# Designing a nanobody against a DUF3775 domain-containing protein

The target is a DUF3775 domain-containing protein from Boseongicola sp.

Target sequence: MLDISTGKIVRVIFLSREYGPESTHLTDYISGLNEDEQIGLVALMWVGRETFGADELAEAKQTAREEATAPTEQYLSGIPSLAEYLEDGLDALGIDVADAEDHM

Starting nanobody, numbered sequentially along the chain: QVQLVETGGGLVQPGGSLRLSCTASGFSPGKSAMTWYRQAPGKQRELVAVIIRDSTTINYTDSVRGRFTISRDNTKNMVYLQMNSLKPEDTAVYYCNVIYSNSWGQGTQVTVSS

Predicted starting complex, target first:
């Protein structure tokens, strides 16, 4: 569905809050994700920002693939409220992040 | 880099209409999803409308649904926001953008007042 694990999403949320926008910690992590994971992250943010509805996730992913004009890490790190949008997207999709905070 | 020019704002009475226009440099005709946002004084910028390049997905925030129409004119490479039945709460600076951008233009002021 998202093609990115909840654990990786939670990691992006943490890095965004801890180090702020445009930090190398955030951009390095996002740039290391594969293409499908990066597309899923953008689509999730757009659902959280209400650019797409929760029922339009497939269209959001296709749009993220087709409309990219910059590296994903560059685009996402420039969004000051990235963490909040990602959380709102998870809520809108009904995704529980409790498992991502396990004892690993 | 995308540069955006919004035009068509102005002062209008409640119940009136305006059509906003959007031009973007670096825009590929038929390939870009476009958005309109607005920002009222003291408020955060909020989504108004979005159109996907093939026009199969068009979304509006609830407060404007049925009153505003986003559209595209391929003969002029323009994106529009037709705003009907305007209300004082629609007063804001309106911005257009391509969906994959964090860069904002100057916007165009819309003021709805008697």

All structures and binding outcomes here are computed predictions, not assay results.

## Tyr100→Leu

The binder's Tyr100, in CDR3, rests against the target's Val42, Trp46, Glu67, Ala68 and Tyr75. With leucine there, the mutant scores far below the starting design, which remains the parent sequence. The model finds no reliable binding arrangement, suggesting that a smaller, branched side chain cannot substitute for the broad ring.

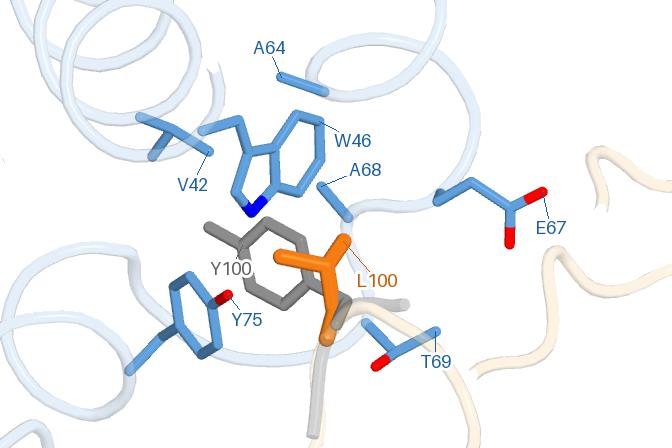
Tyr100→Leu near the target's Val42, Trp46 and Tyr75, with the old side chain gray, the new one orange and target residues blue. Only one of the repeated predictions is pictured each time, with dashes for its possible hydrogen bonds; some don't hold up in repeat predictions, and the text doesn't count them.

## Ser32→Tyr, Ala33→Ser and Ile52→Lys

In the binder's CDR1, Ser32 grazes the target's Glu67, while Ala33 lies against it and hydrogen-bonds to it through the backbone. Ile52, in CDR2, contacts the target's Phe52. Computed binding goes up sharply, and this mutant becomes the parent sequence.

Tyr32 lies against the target's Glu67 and Thr69, and Ser33 adds a side-chain hydrogen bond to Glu67. Lys52 keeps the Phe52 contact and forms a salt bridge with the target's Glu59, while the binder's Arg53 gains one with Glu67. Hydrogen-bond donors and positive charge plausibly suit this acidic surface, though the credit cannot be divided from this mutant alone.

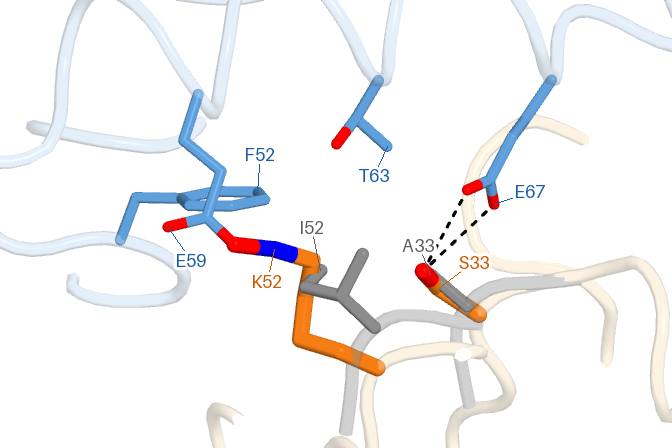
Ile52→Lys and Ala33→Ser beside the target's Phe52, Glu59 and Glu67.

## Thr57→Pro

The binder's Thr57, in CDR2, only brushes the target's Glu56 and Glu59. This mutant scores about level with the parent sequence and is not kept. Pro57 makes no lasting contact, and neighboring CDR2 contacts are reshuffled, so threonine's light touch probably contributes little.

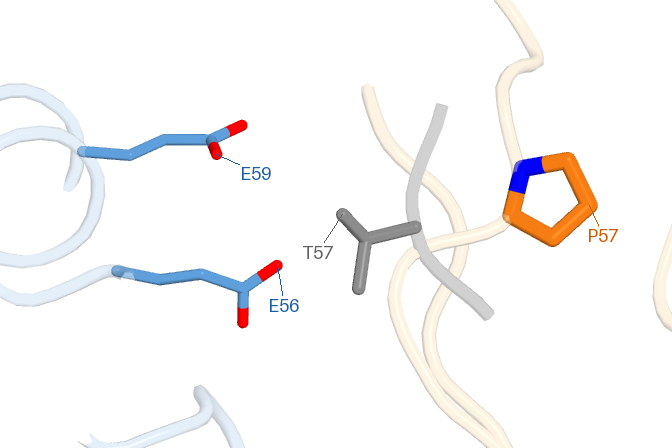
Thr57→Pro with the target's Glu56 and Glu59.

## Tyr100→Glu

In the current parent sequence, Tyr100 also touches the target's Ala64 and hydrogen-bonds to Thr72 and, through its backbone, to Thr69. The glutamate mutant underperforms in silico and is dropped. Glu100 still reaches Trp46, Ala68 and Tyr75, but loses Val42, Ala64, Glu67 and Thr72. It probably covers the site less fully, and its charge may be unwelcome on an acidic target.

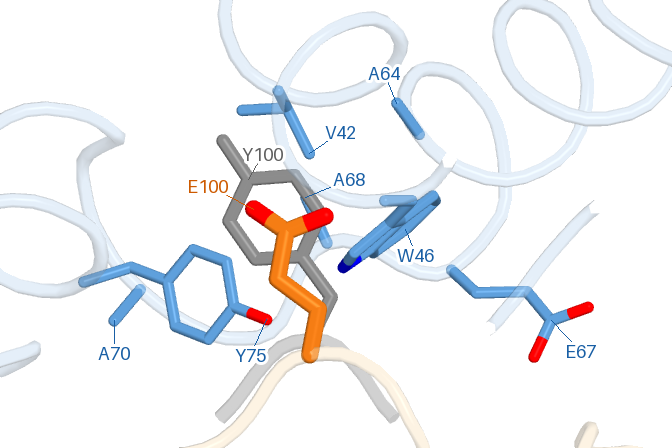
Tyr100→Glu among the target's Val42, Trp46, Glu67 and Tyr75.

## Ser33→Gly, Asn59→Arg and Ile99→Ser

The binder's Ser33 hydrogen-bonds to the target's Glu67, and Asn59, in CDR2, to the backbone of Thr51. Ile99, in CDR3, nestles against the target's Trp46, Thr51, Phe52 and Thr63. By the model, this mutant is much less likely to bind, so the parent sequence stands. No dependable complex emerges. Removing a hydrophobic side chain from an aromatic patch is a plausible cause, but the other replacements may contribute.

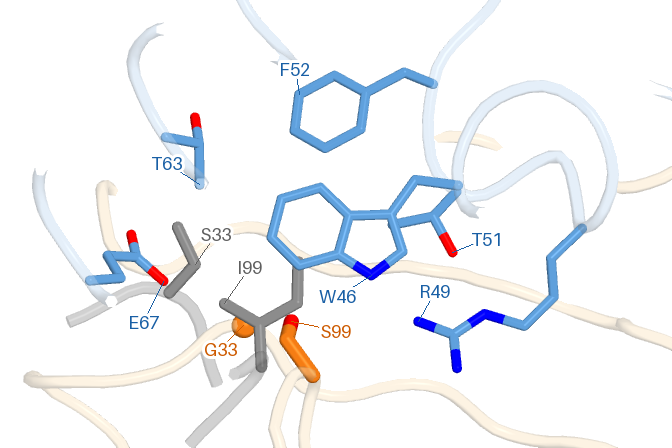
Ile99→Ser and Ser33→Gly with the target's Trp46, Phe52 and Glu67.

## Tyr32→His, Asn59→Gln and Val98→Lys

The binder's Tyr32 leans on the target's Glu67 and Thr69, which Val98, in CDR3, only skims. Asn59 bonds to the target's Thr51 backbone. Computed binding goes down, and the replacements are discarded. His32 makes only faint contact, Gln59 switches to the target's Glu56, and Lys98 grazes Thr69 without finding a salt bridge. Reduced packing at position 32 may matter, although its effect is not isolated.

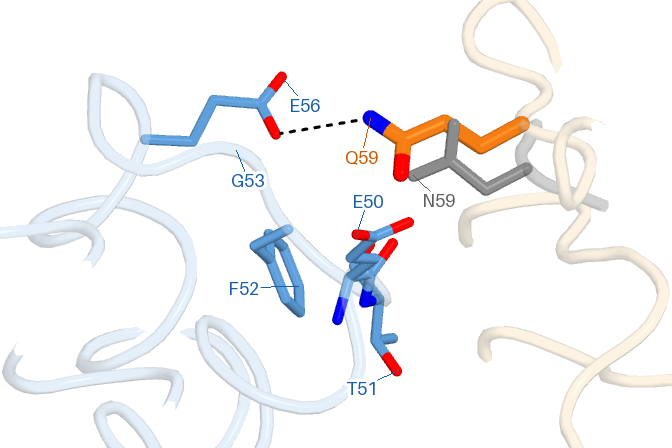
Asn59→Gln near the target's Thr51 and Glu56.

## Tyr100→Thr

The binder's Tyr100 spans the target site lined by Val42, Trp46, Ala64 and Tyr75. With threonine, the design scores well below the parent sequence and is set aside. Thr100 hydrogen-bonds to the target's Thr69 and Glu67 backbone but no longer reaches Val42, Ala64, Thr72 or Tyr75. Local hydrogen bonds apparently cannot make up for the lost reach.

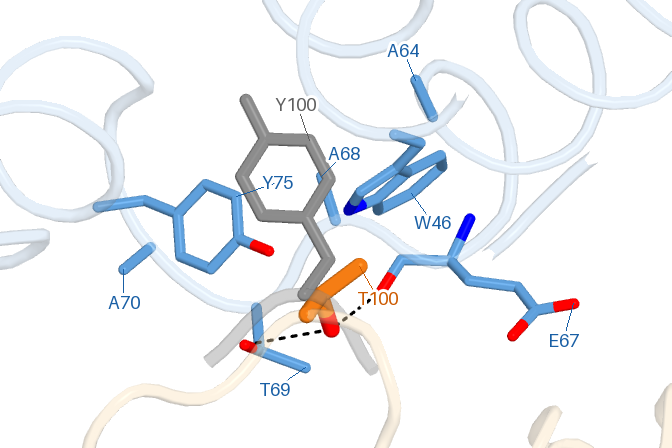
Tyr100→Thr with the target's Trp46, Glu67, Thr69 and Tyr75.

## Lys52→Tyr, Thr57→Gln and Val98→Glu

The binder's Lys52 touches the target's Phe52 and pairs with Glu59, while Thr57 and Val98 make only glancing contacts. The mutant underperforms badly in silico and is not kept. Each new residue makes a hydrogen bond to the target: Tyr52 to the Thr51 backbone, Gln57 to Glu56 and Glu98 to Thr69. However, the Glu59 salt bridge is gone, and the binder becomes more negative, which probably suits this surface poorly.

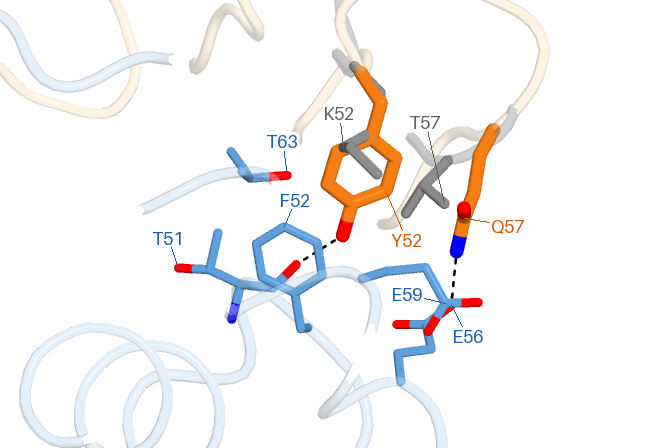
Lys52→Tyr and Thr57→Gln beside the target's Phe52, Glu56 and Glu59.

## Lys52→Leu, Tyr100→Thr and Ser101→Gly

Here the binder's Lys52, paired with the target's Glu59, changes along with the extensively packed Tyr100 and its neighbor Ser101, which lightly touches the target's Thr69 and Tyr75. Computed binding drops steeply, leaving the parent sequence in place. Leu52 preserves packing but cannot form a salt bridge, and Thr100 again misses Val42 and Tyr75. Since Tyr100→Thr is very costly alone, this says little about the other replacements.

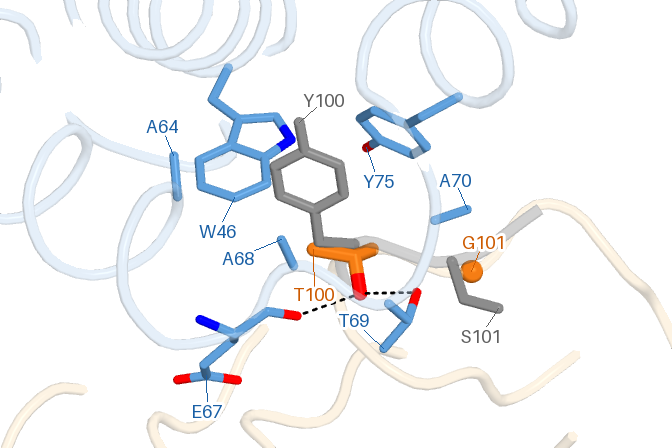
Tyr100→Thr and Ser101→Gly near the target's Trp46, Thr69 and Tyr75.

## Ser33→Gly

The binder's Ser33 holds the target's Glu67 through both backbone and side chain. The glycine mutant is less likely to bind, by the model, and is dropped. The backbone bond survives, but the hydroxyl's bond disappears, as does the salt bridge from the binder's Lys52 to Glu59. Serine thus seems to help directly and perhaps also steadies the neighboring loop.

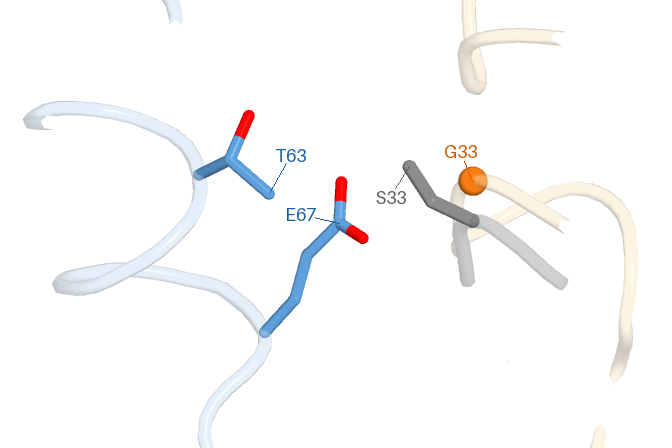
Ser33→Gly with the target's Thr63 and Glu67.

## Ile99→Leu

The binder's Ile99 sits against the target's Trp46, Thr51, Phe52 and Thr63, with a backbone hydrogen bond to Tyr75. This mutant scores above the parent sequence and takes its place. Leu99 keeps those contacts except Thr63, so the contacts do not explain the gain. Its different branching may simply fit the aromatic patch more comfortably.

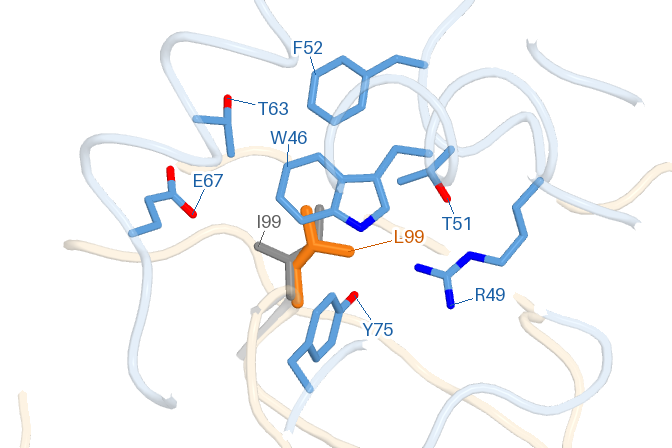
Ile99→Leu against the target's Trp46, Thr51, Phe52 and Thr63.

## Val50→Tyr, Tyr100→Phe and Ser101→Trp

The binder's Val50, in CDR2, touches the target's Thr51. Tyr100 combines ring packing with a hydrogen bond to the target's Thr72, and Ser101 makes only light contact. Computed binding falls a long way, and none of these replacements is kept.

Tyr50 adds contact with the target's Phe52, and Trp101 lies against Thr69 and Ala70. Phe100 retains the ring's packing but loses the Thr72 bond. The binder's Lys52 also loses its Phe52 contact and a salt bridge it had with the target's Glu56. The added bulk may displace useful interactions, but no single cause is isolated.

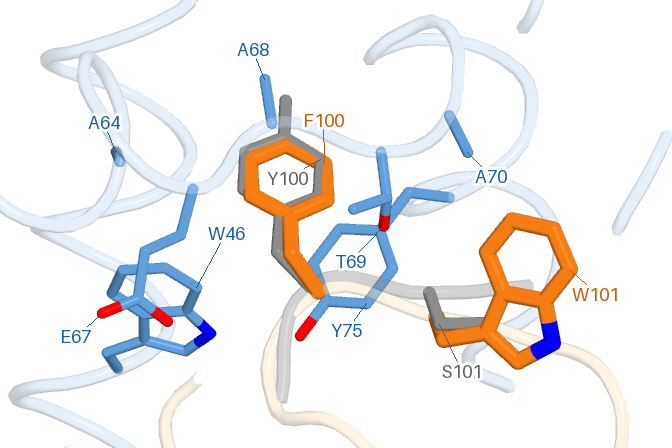
Tyr100→Phe and Ser101→Trp with the target's Trp46, Thr69, Ala70 and Tyr75.

## Ser101→Phe

The binder's Ser101 just brushes the target's Thr69 and Tyr75. By the model, phenylalanine makes binding far less likely, and the parent sequence is retained. No convincing bound structure is found. A large ring here may crowd the interface or distort CDR3, so a lightly contacting position is not necessarily free to change.

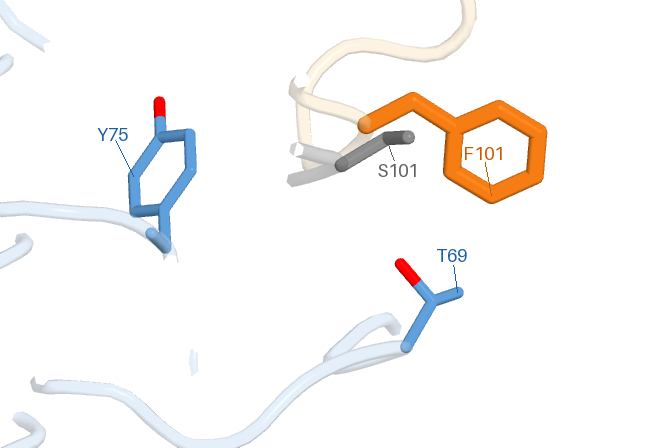
Ser101→Phe near the target's Thr69 and Tyr75.

## Val98→Thr, Leu99→Ile and Ser101→Leu

The binder's Leu99 rests on the target's Trp46, Thr51 and Phe52, while Val98 and Ser101 only skim the surface near Thr69. This mutant scores far below the parent sequence and is discarded. The model cannot place it with confidence. Earlier designs dock with Ile99, so suspicion falls on the other replacements, and trouble from Leu101 would agree with the phenylalanine result.

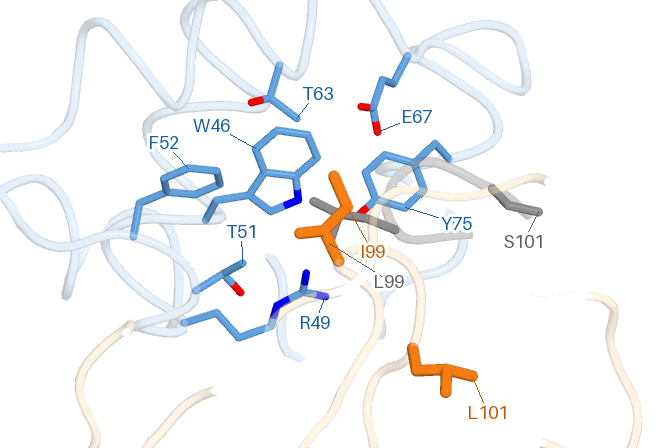
Leu99→Ile and Ser101→Leu with the target's Trp46, Phe52 and Tyr75.

## Thr57→His

The binder's Thr57 now makes only slight contact with the target's Glu56. Histidine underperforms in silico, so threonine stays. His57 settles against the target's Glu59, but the binder's Tyr32 loses its packing on Glu67, and Tyr100 loses a backbone-to-backbone bond with Thr69. The binder's Asn102 also changes partners. Unlike proline, histidine may shift the binder enough to weaken valuable contacts.

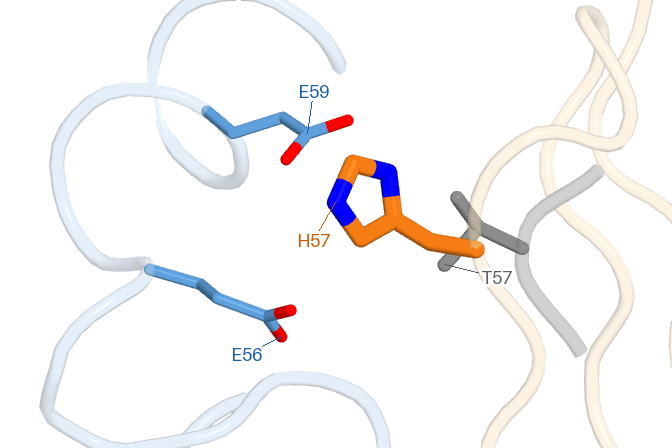
Thr57→His beside the target's Glu56 and Glu59.

## Tyr100→Arg

The binder's Tyr100 packs between the target's Val42, Trp46, Glu67 and Tyr75, among others, and bonds to Thr72. Computed binding goes down with arginine, which is not kept. Arg100 retains Trp46, Tyr75 and the Thr72 bond, and adds hydrogen bonds to the target's Ala64 and Ala70 backbones, but loses Val42 and Glu67. Like glutamate, it seems long enough to replace only part of the ring's packing.

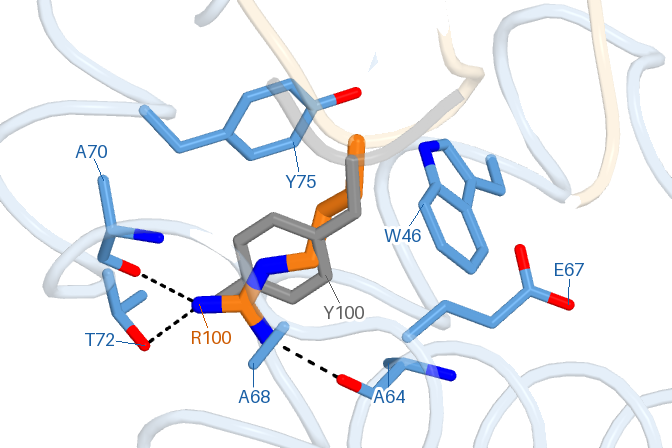
Tyr100→Arg among the target's Trp46, Ala64, Ala70, Thr72 and Tyr75.

## Ile58→Thr

The binder's Ile58, in CDR2, has no persistent contact with the target. The threonine mutant outperforms the parent sequence in silico and is carried forward. Thr58 makes no persistent contact either, and the binder's Arg53 loses some packing on the target's Glu66. The contacts do not account for the gain, which may arise within the nanobody itself.

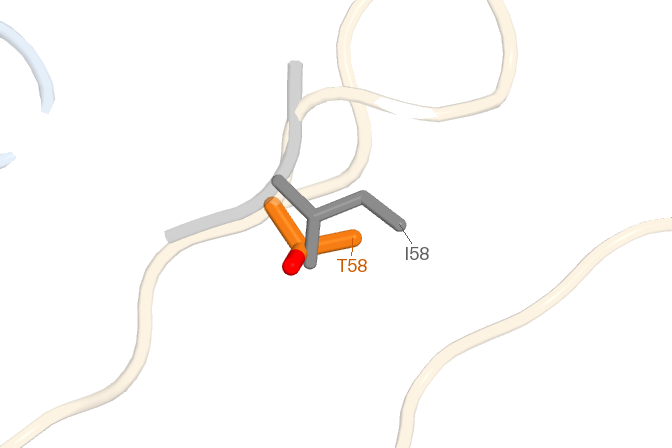
Ile58→Thr, with no target residue close enough to be drawn.

## What the predictions favor against this target

The best design carries Ser32→Tyr, Ala33→Ser, Ile52→Lys, Ile58→Thr and Ile99→Leu. It scores far above the starting nanobody, and its interface is predicted with confidence.

Final sequence: QVQLVETGGGLVQPGGSLRLSCTASGFSPGKYSMTWYRQAPGKQRELVAVIKRDSTTTNYTDSVRGRFTISRDNTKNMVYLQMNSLKPEDTAVYYCNVLYSNSWGQGTQVTVSS

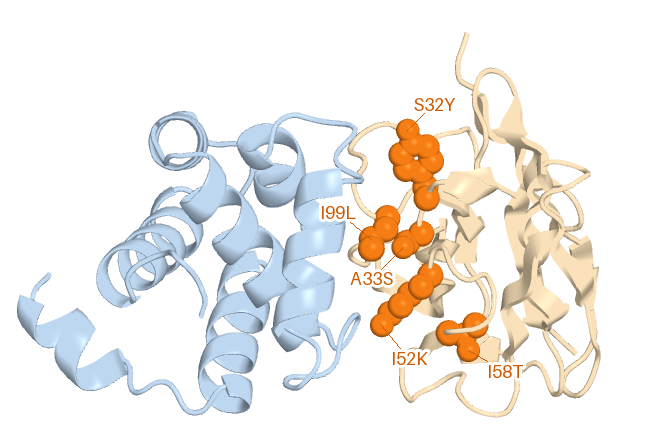
The whole final complex, with the target pale blue, the binder pale orange and side chains that differ from the start as orange spheres.

The predictions favor a hydrophobic and aromatic center in CDR3. At binder position 99, leucine does best against the target's Trp46, Thr51 and Phe52. At position 100, tyrosine beats every alternative tried alone, probably because it both covers the site around Val42, Trp46 and Tyr75 and hydrogen-bonds to Thr72.

Around that center, they favor side chains that complement the target's glutamates. The binder's Lys52 pairs with Glu56 and Glu59, Arg53 pairs with Glu66 and Glu67, and Ser33 hydrogen-bonds to Glu67, against which Tyr32 also packs. Of these, only Ser33 is tested alone. Framework residues extend the interface, with the binder's Tyr37 and Leu47 meeting the target's Arg49, and Gln44 meeting Pro80 and Ser81. Threonine is preferred to isoleucine at position 58, for reasons that remain unclear.

The predictions argue against replacing the binder's Tyr100, removing the Ser33 side chain, adding hydrophobic bulk at position 101 or placing histidine at 57. Giving up the positive charge at 52 also looks risky, although that is tested only alongside other replacements.